User: A phenylalanine sits in a loop at the binding site of this putative pre-16S rRNA nuclease from Erysipelotrichaceae. How does the starting minibinder meet it and the surface around it?

Target: MKKYLGLDLGSVTCGVSWSDTGFIAGTVKTIRFQPDDYDSALDQILMLCREMNPDQIVLGLPLLENGDAAERAQICMEFGKQLEQEAGIPVFLQDERNTTQESEAIMLDLDISRKHRKKKIDQLAAVAILQRYLDTQVK

Starting binder: MKLTAEMILEIIKSYTKNAARELEIAIEITKEEGGEEALIDDLKIALYFIKQQGKKLIELIELFIRQNQ

A model of the two together, with the target as the first chain:
Amino acid sequence: MKKYLGLDLGSVTCGVSWSDTGFIAGTVKTIRFQPDDYDSALDQILMLCREMNPDQIVLGLPLLENGDAAERAQICMEFGKQLEQEAGIPVFLQDERNTTQESEAIMLDLDISRKHRKKKIDQLAAVAILQRYLDTQVK
Amino acid sequence: MKLTAEMILEIIKSYTKNAARELEIAIEITKEEGGEEALIDDLKIALYFIKQQGKKLIELIELFIRQNQ
């Protein structure tokens, strides 16, 4: 079975998800780095790739609601190209529109404290991004 | 007795329910003992993922049953 690493890249964190089956996504960790220090994020993700040996990487693409790529999406596209080149692993971009809203709704339903919602949203979003991608692969 | 896919589906439903119950109990005990709010929140998120992954697994088995009838 193919193995997948899912990524939700933000400006200070990157949520990481995983599937060793290609059917069900689960959590791994949240990577932390200094604001906009994507070189540090890349180094940490490359280390994960060596440890977990994914066959594919799925990177969230934060498009605007109208489908246009803005600065965040352009940063993610550039990061994905660099990651693919340095890891030697195919990187696929997954539309993540509404995953943050979905994750926030889940946090509210679970009655997660406001303080911890900000810290935990990356785990939910990273799983949602990867699970969306995996669901498109099921025939 | 020969296991059927329908029997395996019921076993997985039971497993998922039991795992969720264990986490619910852990959350209640942690609250009663004055545990950290961050730990309680982590357990709630783990409970959420157990339920969601169980639901996905059930959906996949149901799909398998339909495809192989």

Advisor: Through its second helix. Binder Leu60 rests on that residue, target Phe23, while binder Ile45, Tyr48 and Phe49 cover a hydrophobic patch that includes target Leu110, Ile112, Leu124 and Val127. Every structure and binding effect here is computed by a predictive model, not measured.

User: What happens with binder Asp41 to Pro and Gln53 to Tyr?

Advisor: The modelled interaction gets weaker. Asp41 hydrogen-bonds to target Ser113 and His116, and Gln53 to the backbone of target Ala25. The candidate cannot be placed reliably, so its contacts are unknown. Proline may disrupt the helix, but neither mutation is tested alone.

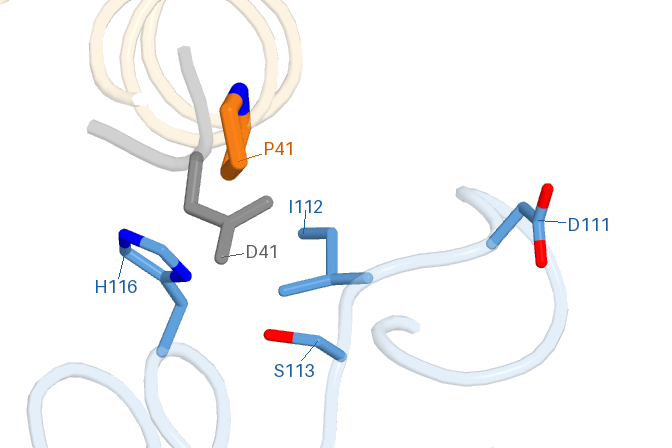
Binder Asp41 to Pro, with the old side chain gray, the new one orange, and target Asp111, Ile112, Ser113 and His116 blue. These views use one predicted model apiece and draw its polar contacts as dashes; the discussion ignores those that don't recur across predictions.

User: What about Ile27 to Glu, Lys44 to Arg and Phe49 to Leu?

Advisor: The modelled interaction becomes far stronger, making this the working design. Leu49 keeps target Leu124 and Val127 and trades Thr27 for Gln123. Arg44 retains lysine's bond to the target backbone at Asp111, though not at Leu110, and position 27 has no lasting contact either way. Binder Leu3 and Met7 now reach target Phe23. The smaller leucine may let the first helix settle closer, but the gain belongs to the three mutations together.

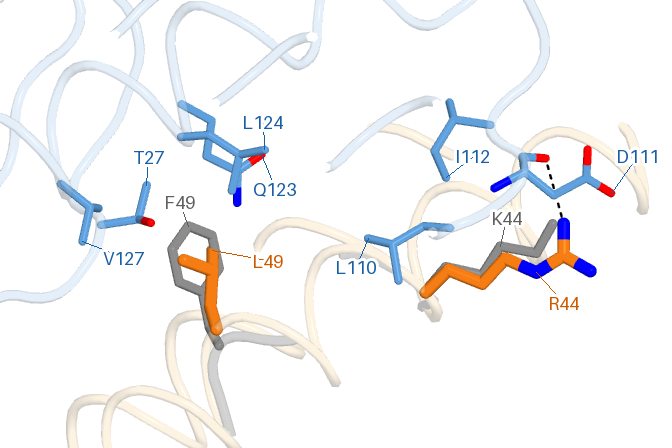
Binder Phe49 to Leu and Lys44 to Arg, with target Asp111, Ile112, Gln123, Leu124 and Val127.

User: And binder Met1 to Gln with Glu33 to Asp?

Advisor: The modelled interaction stays about the same, so neither is kept. Gln1 only grazes target Lys139, where methionine makes a backbone hydrogen bond. Asp33 preserves the salt bridge to target Lys119.

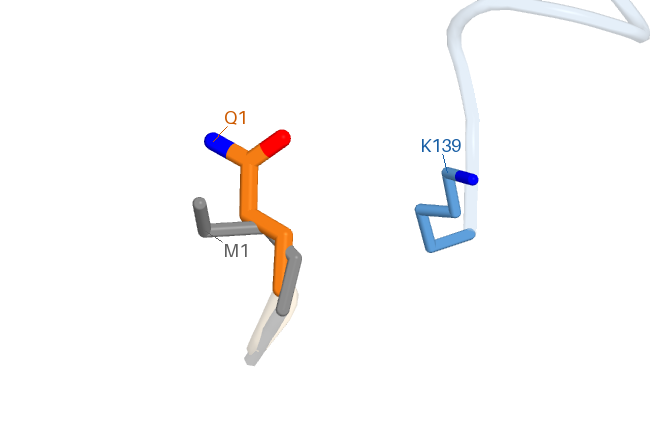
Binder Met1 to Gln, beside target Lys139.

User: How do Arg44 to Val and Gln53 to Tyr fare?

Advisor: They weaken the modelled interaction. Val44 touches target Leu110 and Ile112 but loses the bond to Asp111. Tyr53 hydrogen-bonds to target Thr27 instead of Ala25, while binder Glu22 loses contacts with that threonine. Tyrosine may be crowding out Glu22, although both candidates containing it carry another mutation.

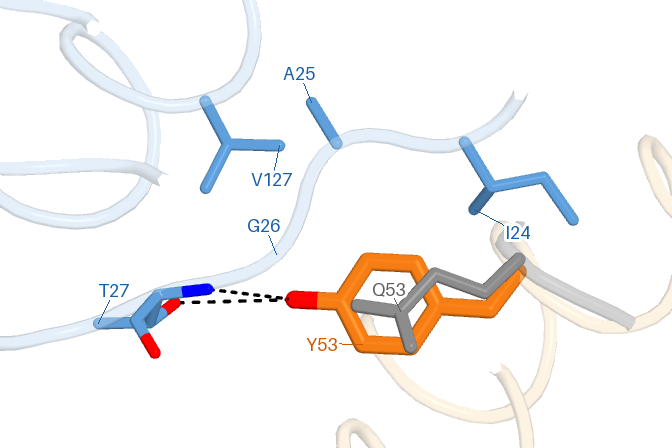
Binder Gln53 to Tyr, with target Ile24, Ala25, Gly26 and Thr27.

User: What does Ile45 to Val do?

Advisor: It leaves the modelled interaction essentially unchanged, and Ile45 stays. Valine no longer reaches target Met107 but still lies against Ile112, Lys120 and Leu124, which apparently suffices.

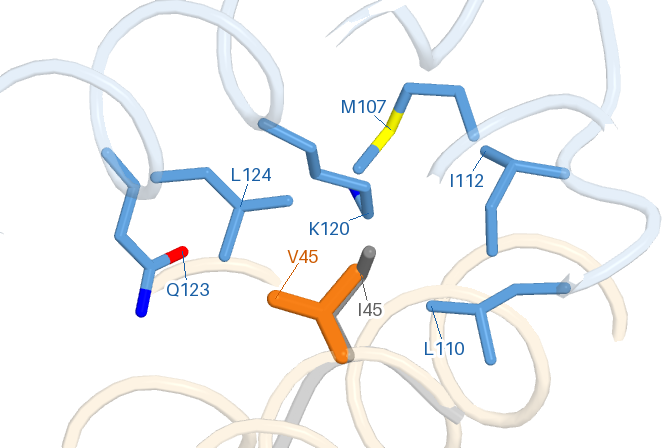
Binder Ile45 to Val, among target Met107, Ile112, Lys120 and Leu124.

User: And Asp42 to Asn?

Advisor: The modelled interaction gets stronger, and Asn42 joins the working design. A salt bridge to target Lys120 becomes a neutral hydrogen bond. Meanwhile, binder Glu33 switches from target Lys119 to Lys120, and binder Glu37 pairs with target Lys115. Removing a charge from this acidic stretch may let its neighbours find better partners.

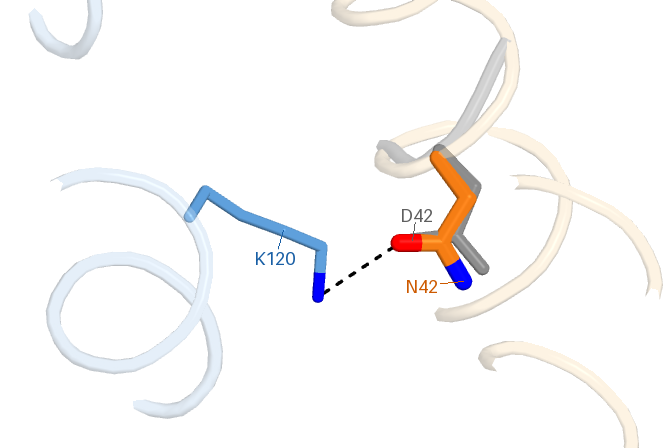
Binder Asp42 to Asn, beside target Lys120.

User: What comes of Ser14 to Tyr?

Advisor: A weaker modelled interaction. Serine hydrogen-bonds to target Asp20, whereas tyrosine leans against Asp20 and Thr21. Binder Lys17 also loses its salt bridge to that aspartate, suggesting the ring is too bulky for this polar spot.

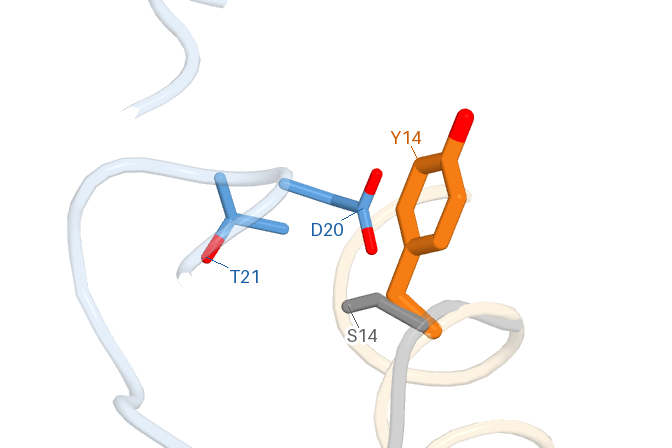
Binder Ser14 to Tyr, with target Asp20 and Thr21.

User: How about Ile11 to Leu with Leu49 to Met?

Advisor: The modelled interaction holds roughly level, so the working design stands. Leu11 keeps target Thr21 and Phe23 but loses target Met1. Met49 keeps target Leu124 and Val127 but loses Gln123. Both positions seem to tolerate a similar hydrophobic side chain.

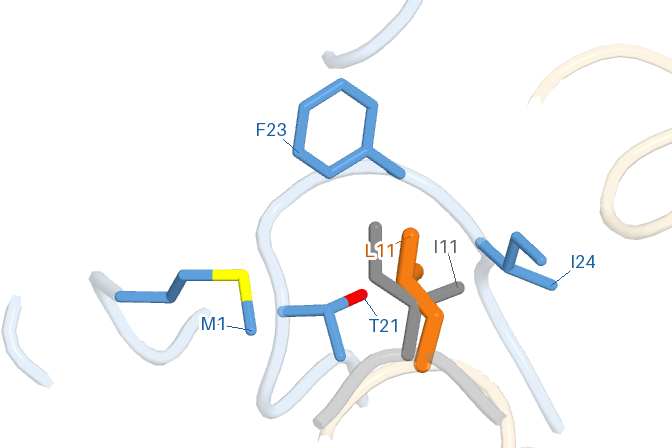
Binder Ile11 to Leu, with target Met1, Thr21, Phe23 and Ile24.

User: What about Lys17 to Trp and Leu60 to Glu?

Advisor: Together they make the modelled interaction weaker. Trp17 gives up the salt bridge to target Asp20 and merely brushes target Trp18. Glu60 still touches target Phe23 but loses Ile24, and brings a charge to a hydrophobic surface. Either mutation could be responsible.

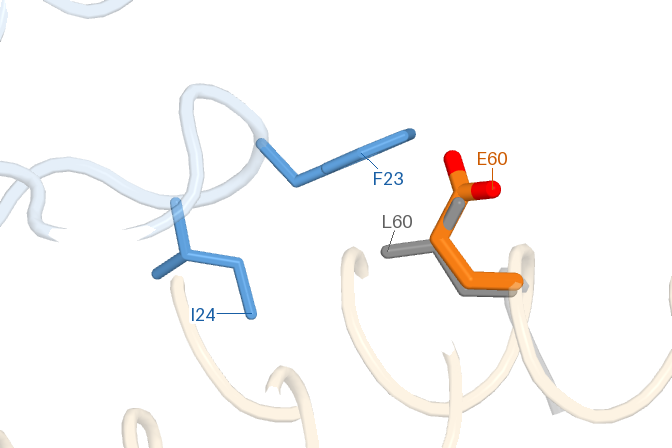
Binder Leu60 to Glu, beside target Phe23 and Ile24.

User: And Ala38 to Gln?

Advisor: The modelled interaction weakens. Alanine hardly meets target His116, while glutamine lies against it and forms a hydrogen bond. That looks favorable, so the contacts do not explain the result.

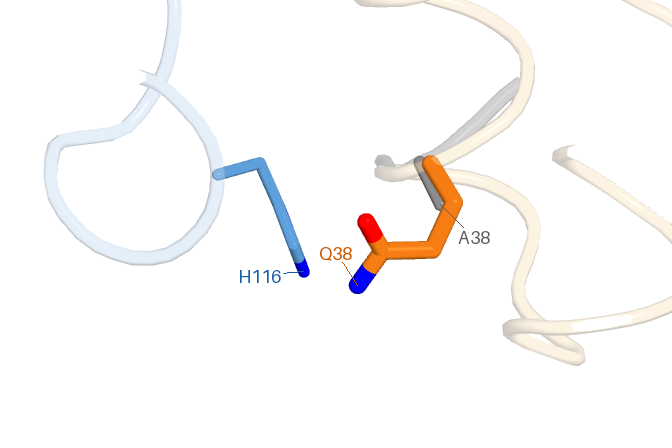
Binder Ala38 to Gln, beside target His116.

User: What happens with Ile25 to Phe and Ile29 to Asn?

Advisor: This pair strengthens the modelled interaction and enters the working design. Ile25 touches only target Thr27, whereas phenylalanine also spans Lys29 and Gln123. At binder position 29, glancing contact with target Lys120 and Gln123 gives way to packing and a hydrogen bond with Lys119. Wider coverage and a polar partner for lysine may both help, but their shares cannot be separated.

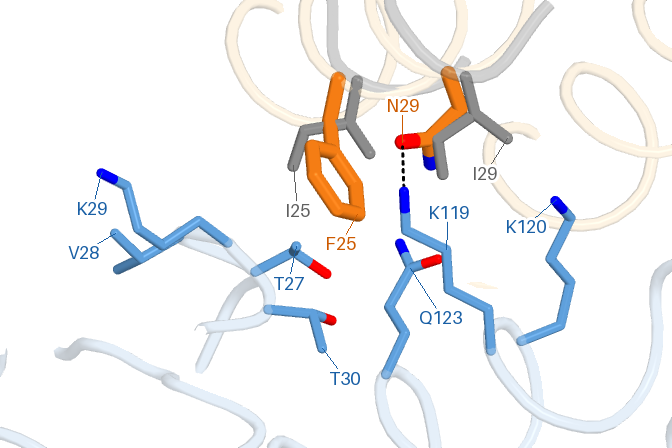
Binder Ile25 to Phe and Ile29 to Asn, with target Thr27, Lys29, Lys119, Lys120 and Gln123.

User: How does Ile11 to Leu do alongside Lys55 to Glu?

Advisor: There is little change in the modelled interaction, and neither is carried forward. Leucine meets target Thr21 and Phe23 just as isoleucine does, and position 55 has no consistent target partner with either charge.

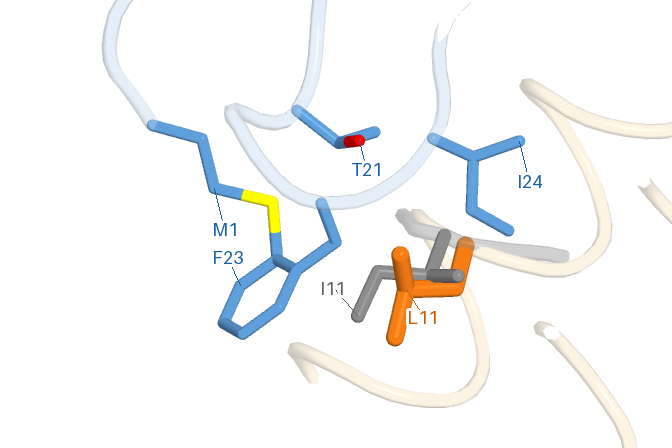
Binder Ile11 to Leu, near target Met1, Thr21, Phe23 and Ile24.

User: And Lys17 to Glu, Phe25 to Glu and Ala38 to Arg?

Advisor: The modelled interaction gets far weaker. Glu17 puts a negative charge beside target Asp20, replacing a salt bridge with likely repulsion. Glu25 pairs with target Lys120 but gives up the ring's packing. Arg38 bonds to target Ser113, where alanine only skims His116. The new polar contacts apparently cannot offset the losses, though no single mutation can be blamed.

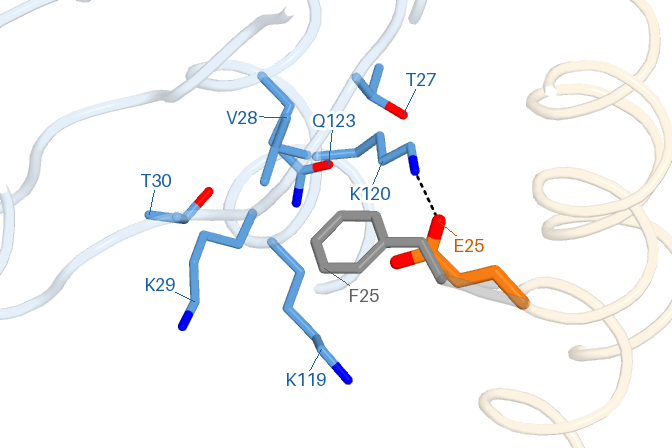
Binder Phe25 to Glu, with target Thr27, Lys29, Lys120 and Gln123.

User: What does Arg44 to Ala do?

Advisor: The modelled interaction barely moves, and Arg44 remains. Alanine loses the bond to the backbone of target Asp111 and only grazes Leu110 and Ile112. That bond therefore seems dispensable, which adds to the suspicion that Tyr53 hurts the earlier Val44 candidate.

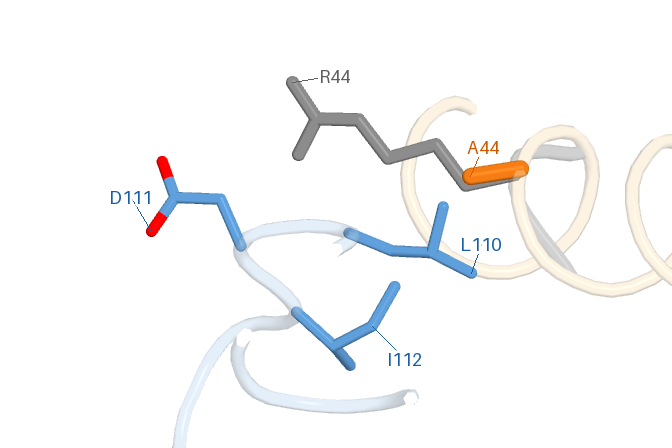
Binder Arg44 to Ala, with target Leu110, Asp111 and Ile112.

User: What about Glu10 to Met with Phe25 to Tyr?

Advisor: The modelled interaction is about as strong as before, so neither is adopted. Met10 touches target Met1, as glutamate does. Tyr25 keeps the ring's contacts and adds hydrogen bonding to target Thr30 without evident benefit, suggesting the ring matters more than the hydroxyl.

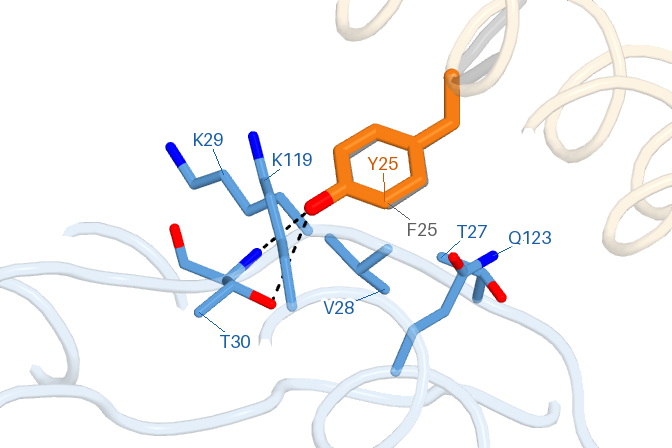
Binder Phe25 to Tyr, with target Thr27, Lys29, Thr30 and Gln123.

User: And Glu10 to Leu?

Advisor: It makes no real difference to the modelled interaction, and Glu10 stays. Leucine also rests on target Met1, so this contact seems indifferent to the side chains tried.

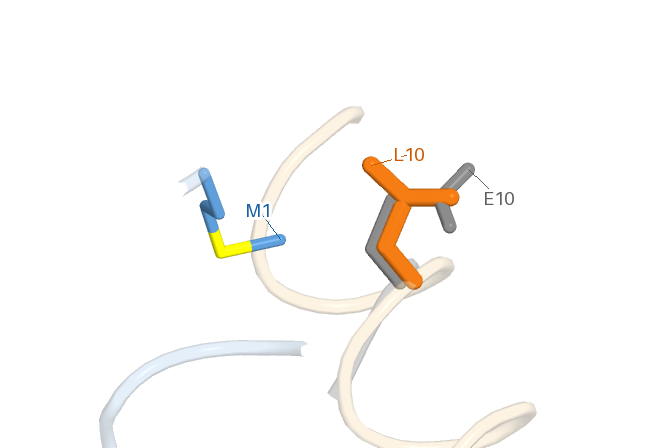
Binder Glu10 to Leu, beside target Met1.

User: Which design comes out best overall?

Advisor: The one carrying Ile27 to Glu, Lys44 to Arg, Phe49 to Leu, Asp42 to Asn, Ile25 to Phe and Ile29 to Asn. Its modelled interaction is far stronger than the starting binder's, with a confidently predicted interface that uses both helices.

Final binder: MKLTAEMILEIIKSYTKNAARELEFAEENTKEEGGEEALIDNLRIALYLIKQQGKKLIELIELFIRQNQ

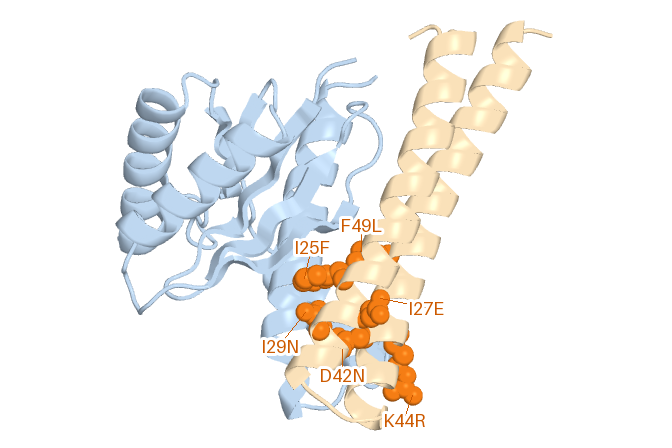
The whole final complex, with the target pale blue, the binder pale orange, and side chains that differ from the start as orange spheres.

User: So what does this target want from a binder?

Advisor: The predictions favor hydrophobic cover in two places. Binder Leu3, Met7, Ile11 and Leu60 surround target Phe23, while binder Ile45, Tyr48 and Leu49 cover the patch around target Leu124, with leucine or methionine serving at 49. They also favor an aromatic ring at binder position 25, across target Thr27, Lys29 and Gln123.

Around these, the favored polar pairings are binder Ser14 and Lys17 with target Asp20, binder Asn29 with target Lys119, and neutral Asn42 with target Lys120. Binder Asp41 and Gln53 keep their hydrogen bonds, though neither is tested alone. Binder positions 10, 44 and 55 look permissive.

The predictions disfavor tyrosine at binder position 14 and glutamine in place of the small Ala38. With less certainty, because the mutations come in combination, they also argue against proline at 41, tyrosine at 53, losing the positive charge at 17, and acidic side chains at 25 or 60.